Nanobody designs against a YybH family protein

Target, a YybH family protein from Pseudonocardiaceae: MTTIGAVSAPPDFLAILDRVAVALDAIVAGDPGPYAALWADIDDVTLYGAWGTTERGHERVTRTFTWVASRFSDGTMEPPEYTVVVVSGGLGLTVGVERGVARVDGGPLQPITLRVTHGFRLLDGRWWLTHRHADHPPVDQRTL

Starting nanobody (VHH): EVQLVESGGGLVQAGGSLRLSCVASGITIKNKLMAWYRQPPGNERDWVATIYGGITNYADSVKGRFTVSRDNAKNTLYLQMNSLEPEDTATYYCWDYRNNIWGQGTLVTVSS

Predicted starting complex, target first:
Amino acid sequence: MTTIGAVSAPPDFLAILDRVAVALDAIVAGDPGPYAALWADIDDVTLYGAWGTTERGHERVTRTFTWVASRFSDGTMEPPEYTVVVVSGGLGLTVGVERGVARVDGGPLQPITLRVTHGFRLLDGRWWLTHRHADHPPVDQRTL
Amino acid sequence: EVQLVESGGGLVQAGGSLRLSCVASGITIKNKLMAWYRQPPGNERDWVATIYGGITNYADSVKGRFTVSRDNAKNTLYLQMNSLEPEDTATYYCWDYRNNIWGQGTLVTVSS
């Protein structure tokens, strides 16, 4: 389920966004598999993770998400709240917020809020994740 | 061609143990992301366990009772299931994320 009723996005791209929502829910329950399956098996996929991880390539990205999932348990995620959904020329971009709850390293159930950019490419007739950049939203510090 | 074949299921009494095997052909499973899922009767597939290199992780419902492992020489993934409960009754599947290949499944029935 997506939070955007965009008629402008192709149906096959919207279907991938539904799979992203399911996959993020699985990650916080400890299961990296559905998310790993969304990533293109090519060298130029990238992850700039919220915990400071920097990865390039399918193997490193999926290994890092396996590690990330192993730190989560007992979690659920809301469908992402998208502010931008753009598809152009075989490229897709989403910008939004991911919210949920999970235990980290067996600790107490705590809220998760991440600002996330995902990049997608249309490869051989299918949409694939190729980029994730995420952070924990800081306190607004416009007056450093 | 990539194939996964599960075996080792059967009927067991509560408190018992079983070891499931998933034999892979067409790929080498060494240092690959592999998983076990199960489908209880009338329900959807639930994640059970993941193994990727030295990382293992388990669903909360099986943690401490189930162990995933692999034997690289036999190209085989295992699921050791101890202290079985009736709620563990399901068809068990192994999954290769990279090729999106499932096995045919092996039925485990746990009687009370």

The site is mostly helical, spanning target residues from Ala29 to Asp41 and from His58 to Asp74. The nanobody meets it with CDR2, CDR3 and part of its framework. Numbering is sequential along each chain, with no antibody scheme applied. Every structure here, and every gain or loss in binding, is a computed estimate rather than a measurement. Each design makes one swap in the parent, the best nanobody so far.

The first design, Ile55→Asn, is predicted to perform far worse against the target than the parent. Ile55, in CDR2, rests against target Thr66 and Trp67, while the Asn variant has no reliable bound pose. An amide is about the same size but polar, so it probably makes a poor substitute for this hydrophobic contact.

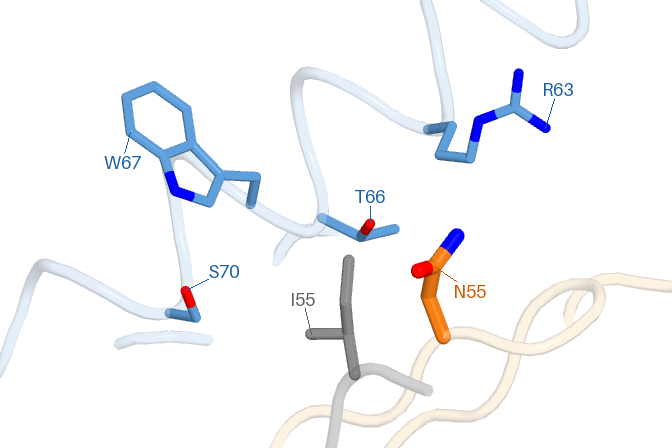
Ile55→Asn, with the old side chain in gray, the new one in orange, and target Arg63, Thr66, Trp67 and Ser70 in blue. Throughout, dashed lines are the polar contacts of just the one model drawn; some don't hold up in repeat predictions, and the text doesn't count them.

With Asn57→Asp, predicted affinity drops sharply. In the parent, this CDR2 residue hydrogen-bonds to the backbone of target Gly30 and touches Ser70. The variant cannot be placed with confidence. Asp keeps the shape but has no side-chain hydrogen to donate, which would matter if the partner is the backbone carbonyl.

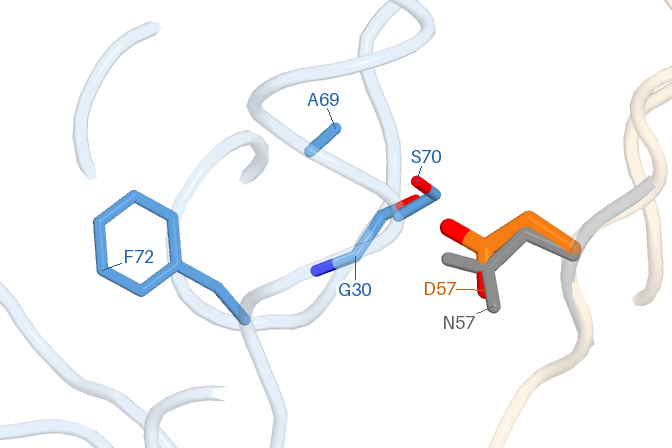
Asn57→Asp laid onto the parent's pose, near target Gly30 and Ser70.

Tyr52→Glu seems, in the prediction, to hurt binding badly. Tyr52, also in CDR2, lies across target Thr62, Arg63 and Thr66 and hydrogen-bonds to the backbone of Glu59. Glu gives no dependable pose despite the positive arginine nearby, suggesting that an opposite charge alone does not replace the ring's contacts.

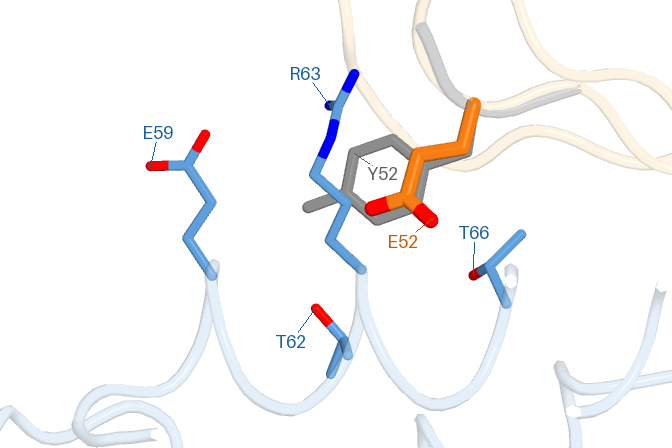
Tyr52→Glu overlaid on the parent's pose, with target Glu59, Thr62, Arg63 and Thr66.

The Tyr52→Gly variant is computed to perform worse than the parent. Gly leaves no side chain to cover target Thr62, Arg63 and Thr66, and the binding geometry becomes uncertain. Lost contact and a looser loop are both plausible causes.

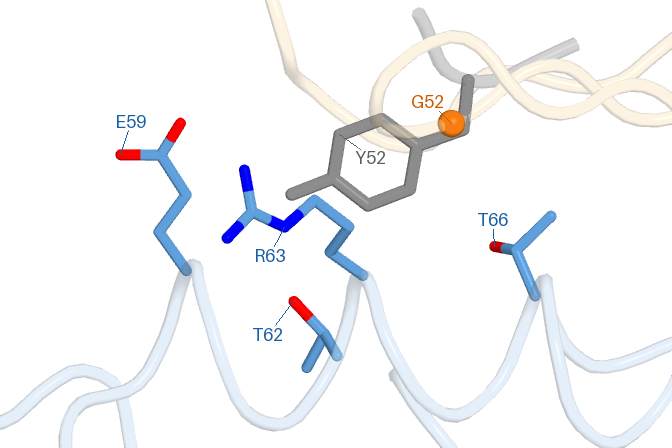
Tyr52→Gly beside target Glu59, Thr62, Arg63 and Thr66.

Where Thr50→Lys is made, modelled affinity falls steeply. The small CDR2 threonine sits against target Pro32, and no convincing complex emerges with Lys. A long, charged side chain may be hard to accommodate against the nonpolar proline ring.

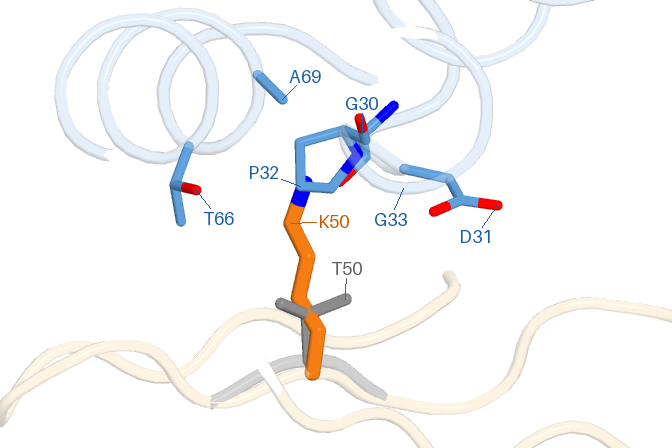
Thr50→Lys placed on the parent's pose, near target Asp31, Pro32 and Gly33.

Asn57→Leu appears to do heavy damage to predicted binding. Leu is close to Asn in size but its side chain cannot hydrogen-bond to target Gly30, and the pose is unresolved. Together with the Asp result, this suggests that filling the space beside target Ser70 is not enough.

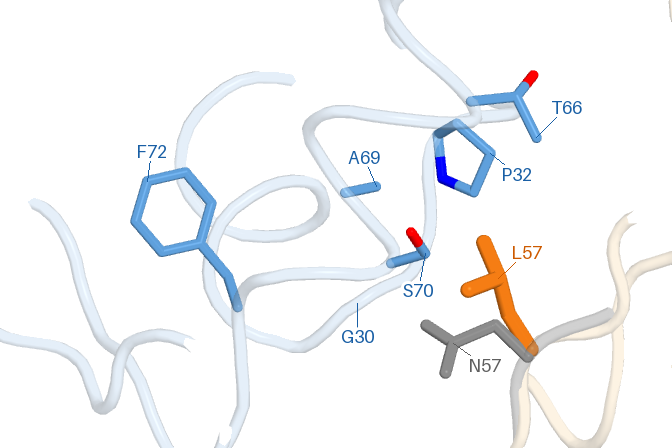
Asn57→Leu laid onto the parent's pose, with target Gly30, Pro32, Ala69 and Ser70.

Against the target, the Ile55→Arg variant is expected to perform far worse than the parent. A compact hydrophobic group on target Thr66 and Trp67 becomes a long cation, and the variant has no trustworthy placement. Poorer packing is a likely cause, perhaps compounded by repulsion from target Arg63.

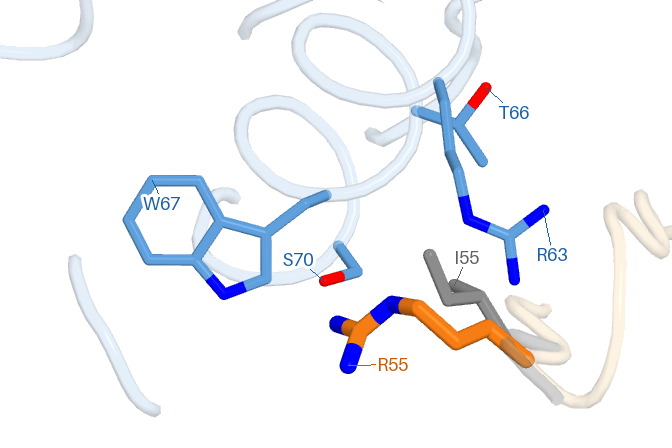
Ile55→Arg overlaid on the parent's pose, near target Arg63, Thr66 and Trp67.

With Tyr97→Lys, computed affinity slips a long way. Tyr97, in CDR3, leans on target Ala36, whereas the Lys variant has no well-defined pose. A broad ring probably covers this small nonpolar side chain better than a flexible, charged chain can. The starting nanobody is still the parent.

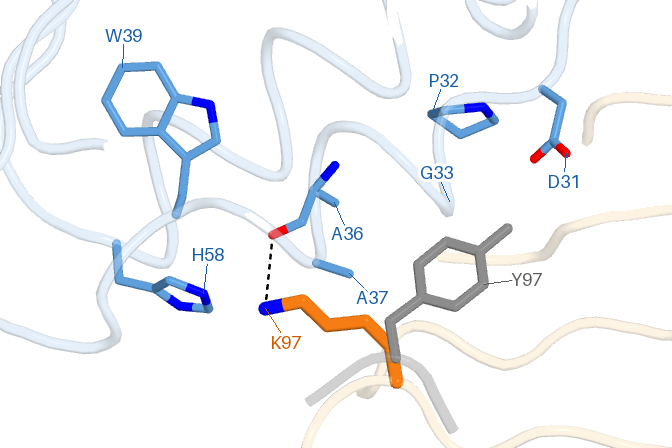
Tyr97→Lys among target Gly33, Ala36, Ala37 and His58.

Lys30→Ser seems to help predicted binding. This CDR1 position makes no lasting contact with the target as either Lys or Ser. The swap removes a positive charge and shortens the side chain, but the contacts do not explain the gain. This design becomes the parent, and Ser30 is carried forward.

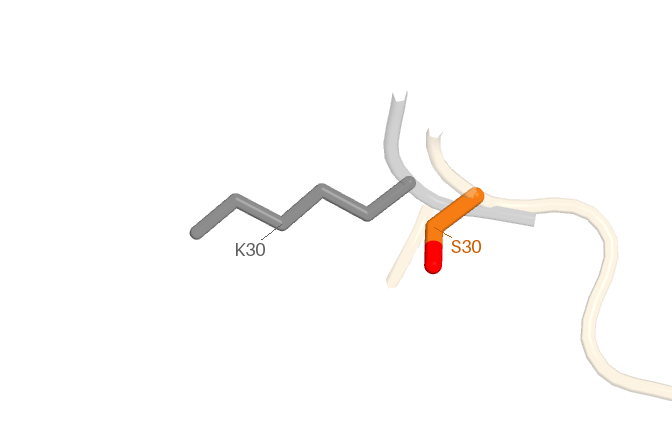
Lys30→Ser, with no target residue close enough to be drawn.

The Ile55→Phe variant is modelled as performing far worse than the parent. Phe is hydrophobic too, yet the contact with target Thr66 and Trp67 gives way to an uncertain pose. Since polar, charged and aromatic replacements all fare badly, the size and branched shape of Ile probably matter alongside its hydrophobicity.

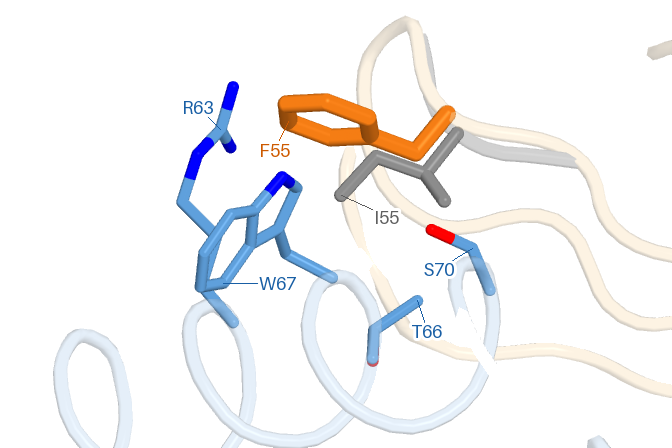
Ile55→Phe next to target Arg63, Thr66, Trp67 and Ser70.

Where Asn57→Ser is made, predicted affinity plunges. No reliable pose remains to show what happens at target Gly30 and Ser70. Ser can donate a hydrogen bond, but it may be too short to reach the backbone as Asn does.

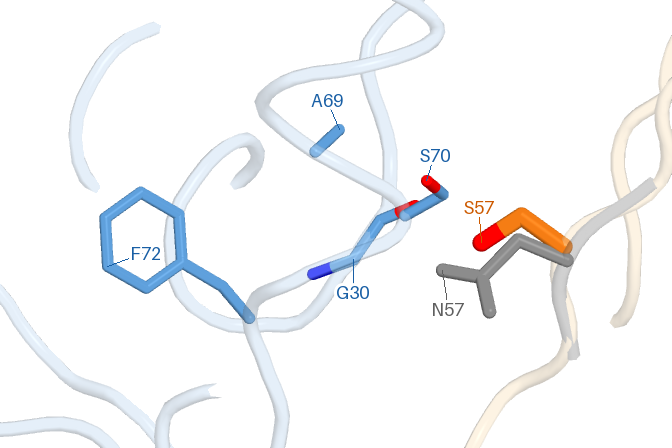
Asn57→Ser placed on the parent's pose, near target Gly30, Ala69 and Ser70.

Gly54→Asp appears to help binding in the computation. Gly54, in CDR2, only grazes target Arg63, and Asp54 holds no consistent target contact. Over in CDR3, Tyr97 trades a hydrogen bond to target His58 for packing against it, and Arg98 comes into contact with the same histidine. Extra negative charge in the neighbourhood of Arg63 might be favourable, though no direct contact confirms this. Asp54 joins Ser30 in the new parent.

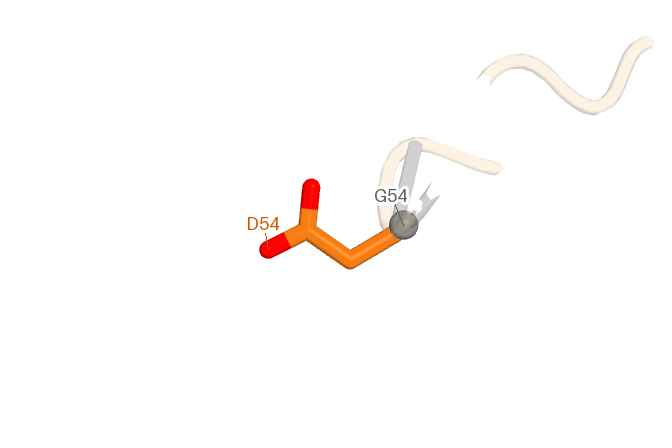
Gly54→Asp, with no target residue near enough to appear.

The Tyr52→Asp variant is predicted to perform better than the parent. In this parent, Tyr52 hydrogen-bonds to target Thr62 and the Glu59 backbone while covering Thr62, Arg63 and Thr66. Asp lets go of Glu59 and Thr62 but stays against the other two, adding a salt bridge to Arg63 and a hydrogen bond to Thr66. Elsewhere, binder Asn31 gains a backbone hydrogen bond to target Arg63, and binder Tyr97 returns from packing to hydrogen bonding with target His58.

A short carboxylate seems well placed to engage the arginine and the threonine together. The earlier Glu swap was made in a different parent, so that comparison alone does not isolate side-chain length. Asp52 is carried forward.

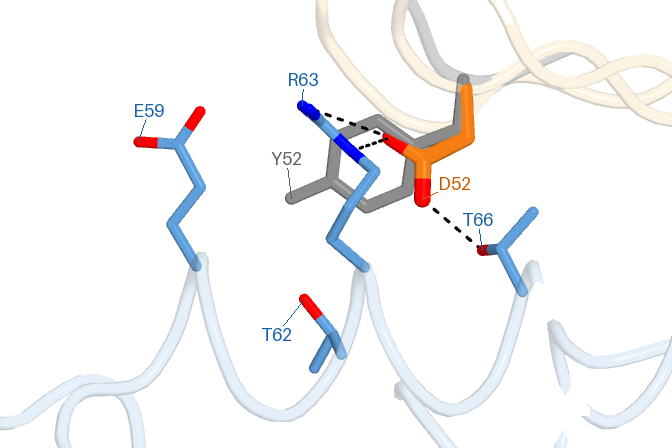
Tyr52→Asp facing target Glu59, Thr62, Arg63 and Thr66.

With Asp52→Glu, modelled affinity falls sharply. Glu still touches target Arg63 and Thr66 and keeps the hydrogen bond to Thr66, but the salt bridge is gone, as is the bond between binder Asn31 and Arg63. At target His58, a hydrogen bond from binder Arg98 replaces the one from Tyr97. The charge is unchanged, so the extra methylene probably carries the carboxylate out of position for the arginine. Asp52 stays.

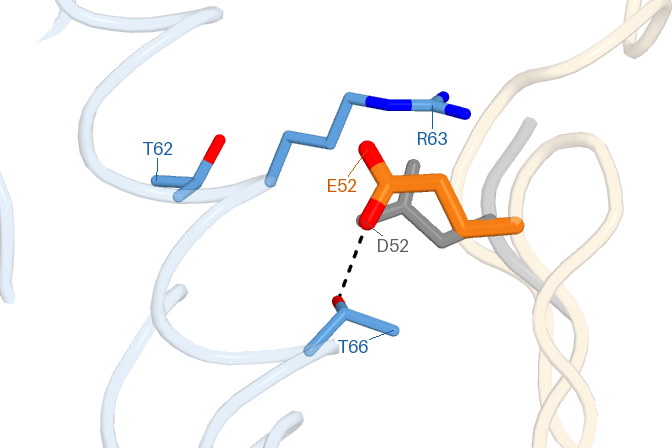
Asp52→Glu beside target Thr62, Arg63 and Thr66.

Asn57→Tyr seems to hurt predicted binding severely. A bulky ring replaces the small amide that links target Gly30 and Ser70, and the variant cannot be positioned reliably. Crowding and loss of the backbone hydrogen bond are plausible reasons, in keeping with a position that needs both the size and the chemistry of Asn.

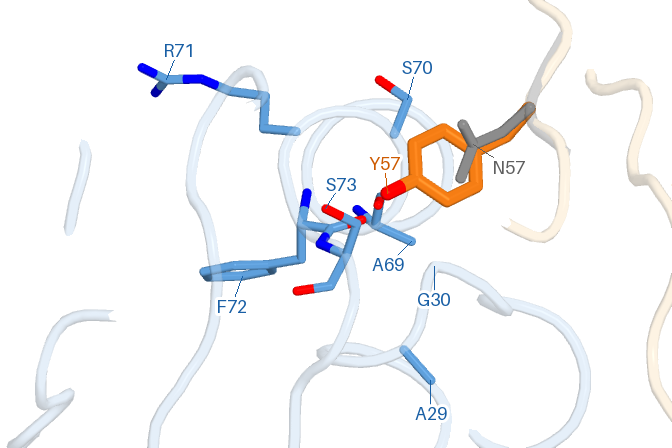
Asn57→Tyr laid onto the parent's pose, with target Gly30, Ala69, Ser70 and Phe72.

The best design overall carries Lys30→Ser, Gly54→Asp and Tyr52→Asp. It is predicted to bind far better than the starting nanobody, and its interface is modelled with confidence.

Final nanobody: EVQLVESGGGLVQAGGSLRLSCVASGITISNKLMAWYRQPPGNERDWVATIDGDITNYADSVKGRFTVSRDNAKNTLYLQMNSLEPEDTATYYCWDYRNNIWGQGTLVTVSS

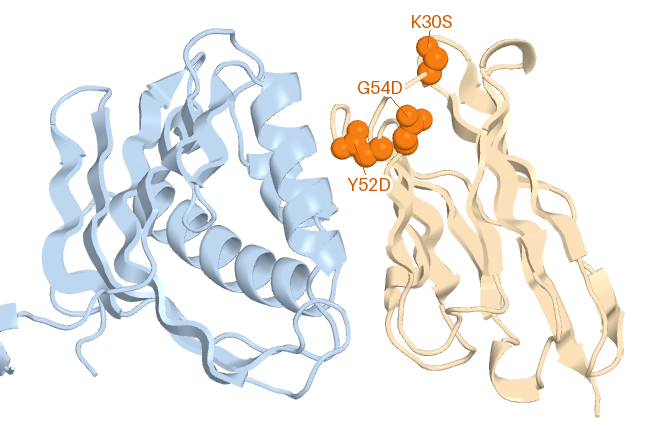
The whole final complex, with the target in pale blue, the binder in pale orange, and the side chains that differ from the start as orange spheres.

The predictions favor a binder whose CDR2 closely matches this target in shape and chemistry. That means a short acid at 52 for target Arg63 and Thr66, a branched Ile55 on Thr66 and Trp67, an Asn57 amide for the Gly30 backbone, and a small Thr50 on Pro32. In CDR3 they favor keeping Tyr97, which ends up covering target Ala36 and Ala37 and hydrogen-bonding to His58 and Thr62. Binder Ser30 and Asp54 are also preferred, without steady contacts of their own.

Other binder residues support the modelled interface but are untested by swaps. Leu33 meets target Pro32, Tyr37 and Trp47 meet Asp31, Trp95 lies on Gly33 and Ala37, and Arg98 forms a salt bridge with Asp41. Binder Asp60 sits near the like charge of target Asp74, at an unknown cost.

The predictions argue against Lys at binder positions 50 or 97, Glu or Gly at 52, Asn, Arg or Phe at 55, and Asp, Leu, Ser or Tyr at 57. Every retained swap makes the binder more negative, but so do Tyr52→Glu and Asn57→Asp. Within the interface, an acid is favored where its length and position let it pair with a positive partner.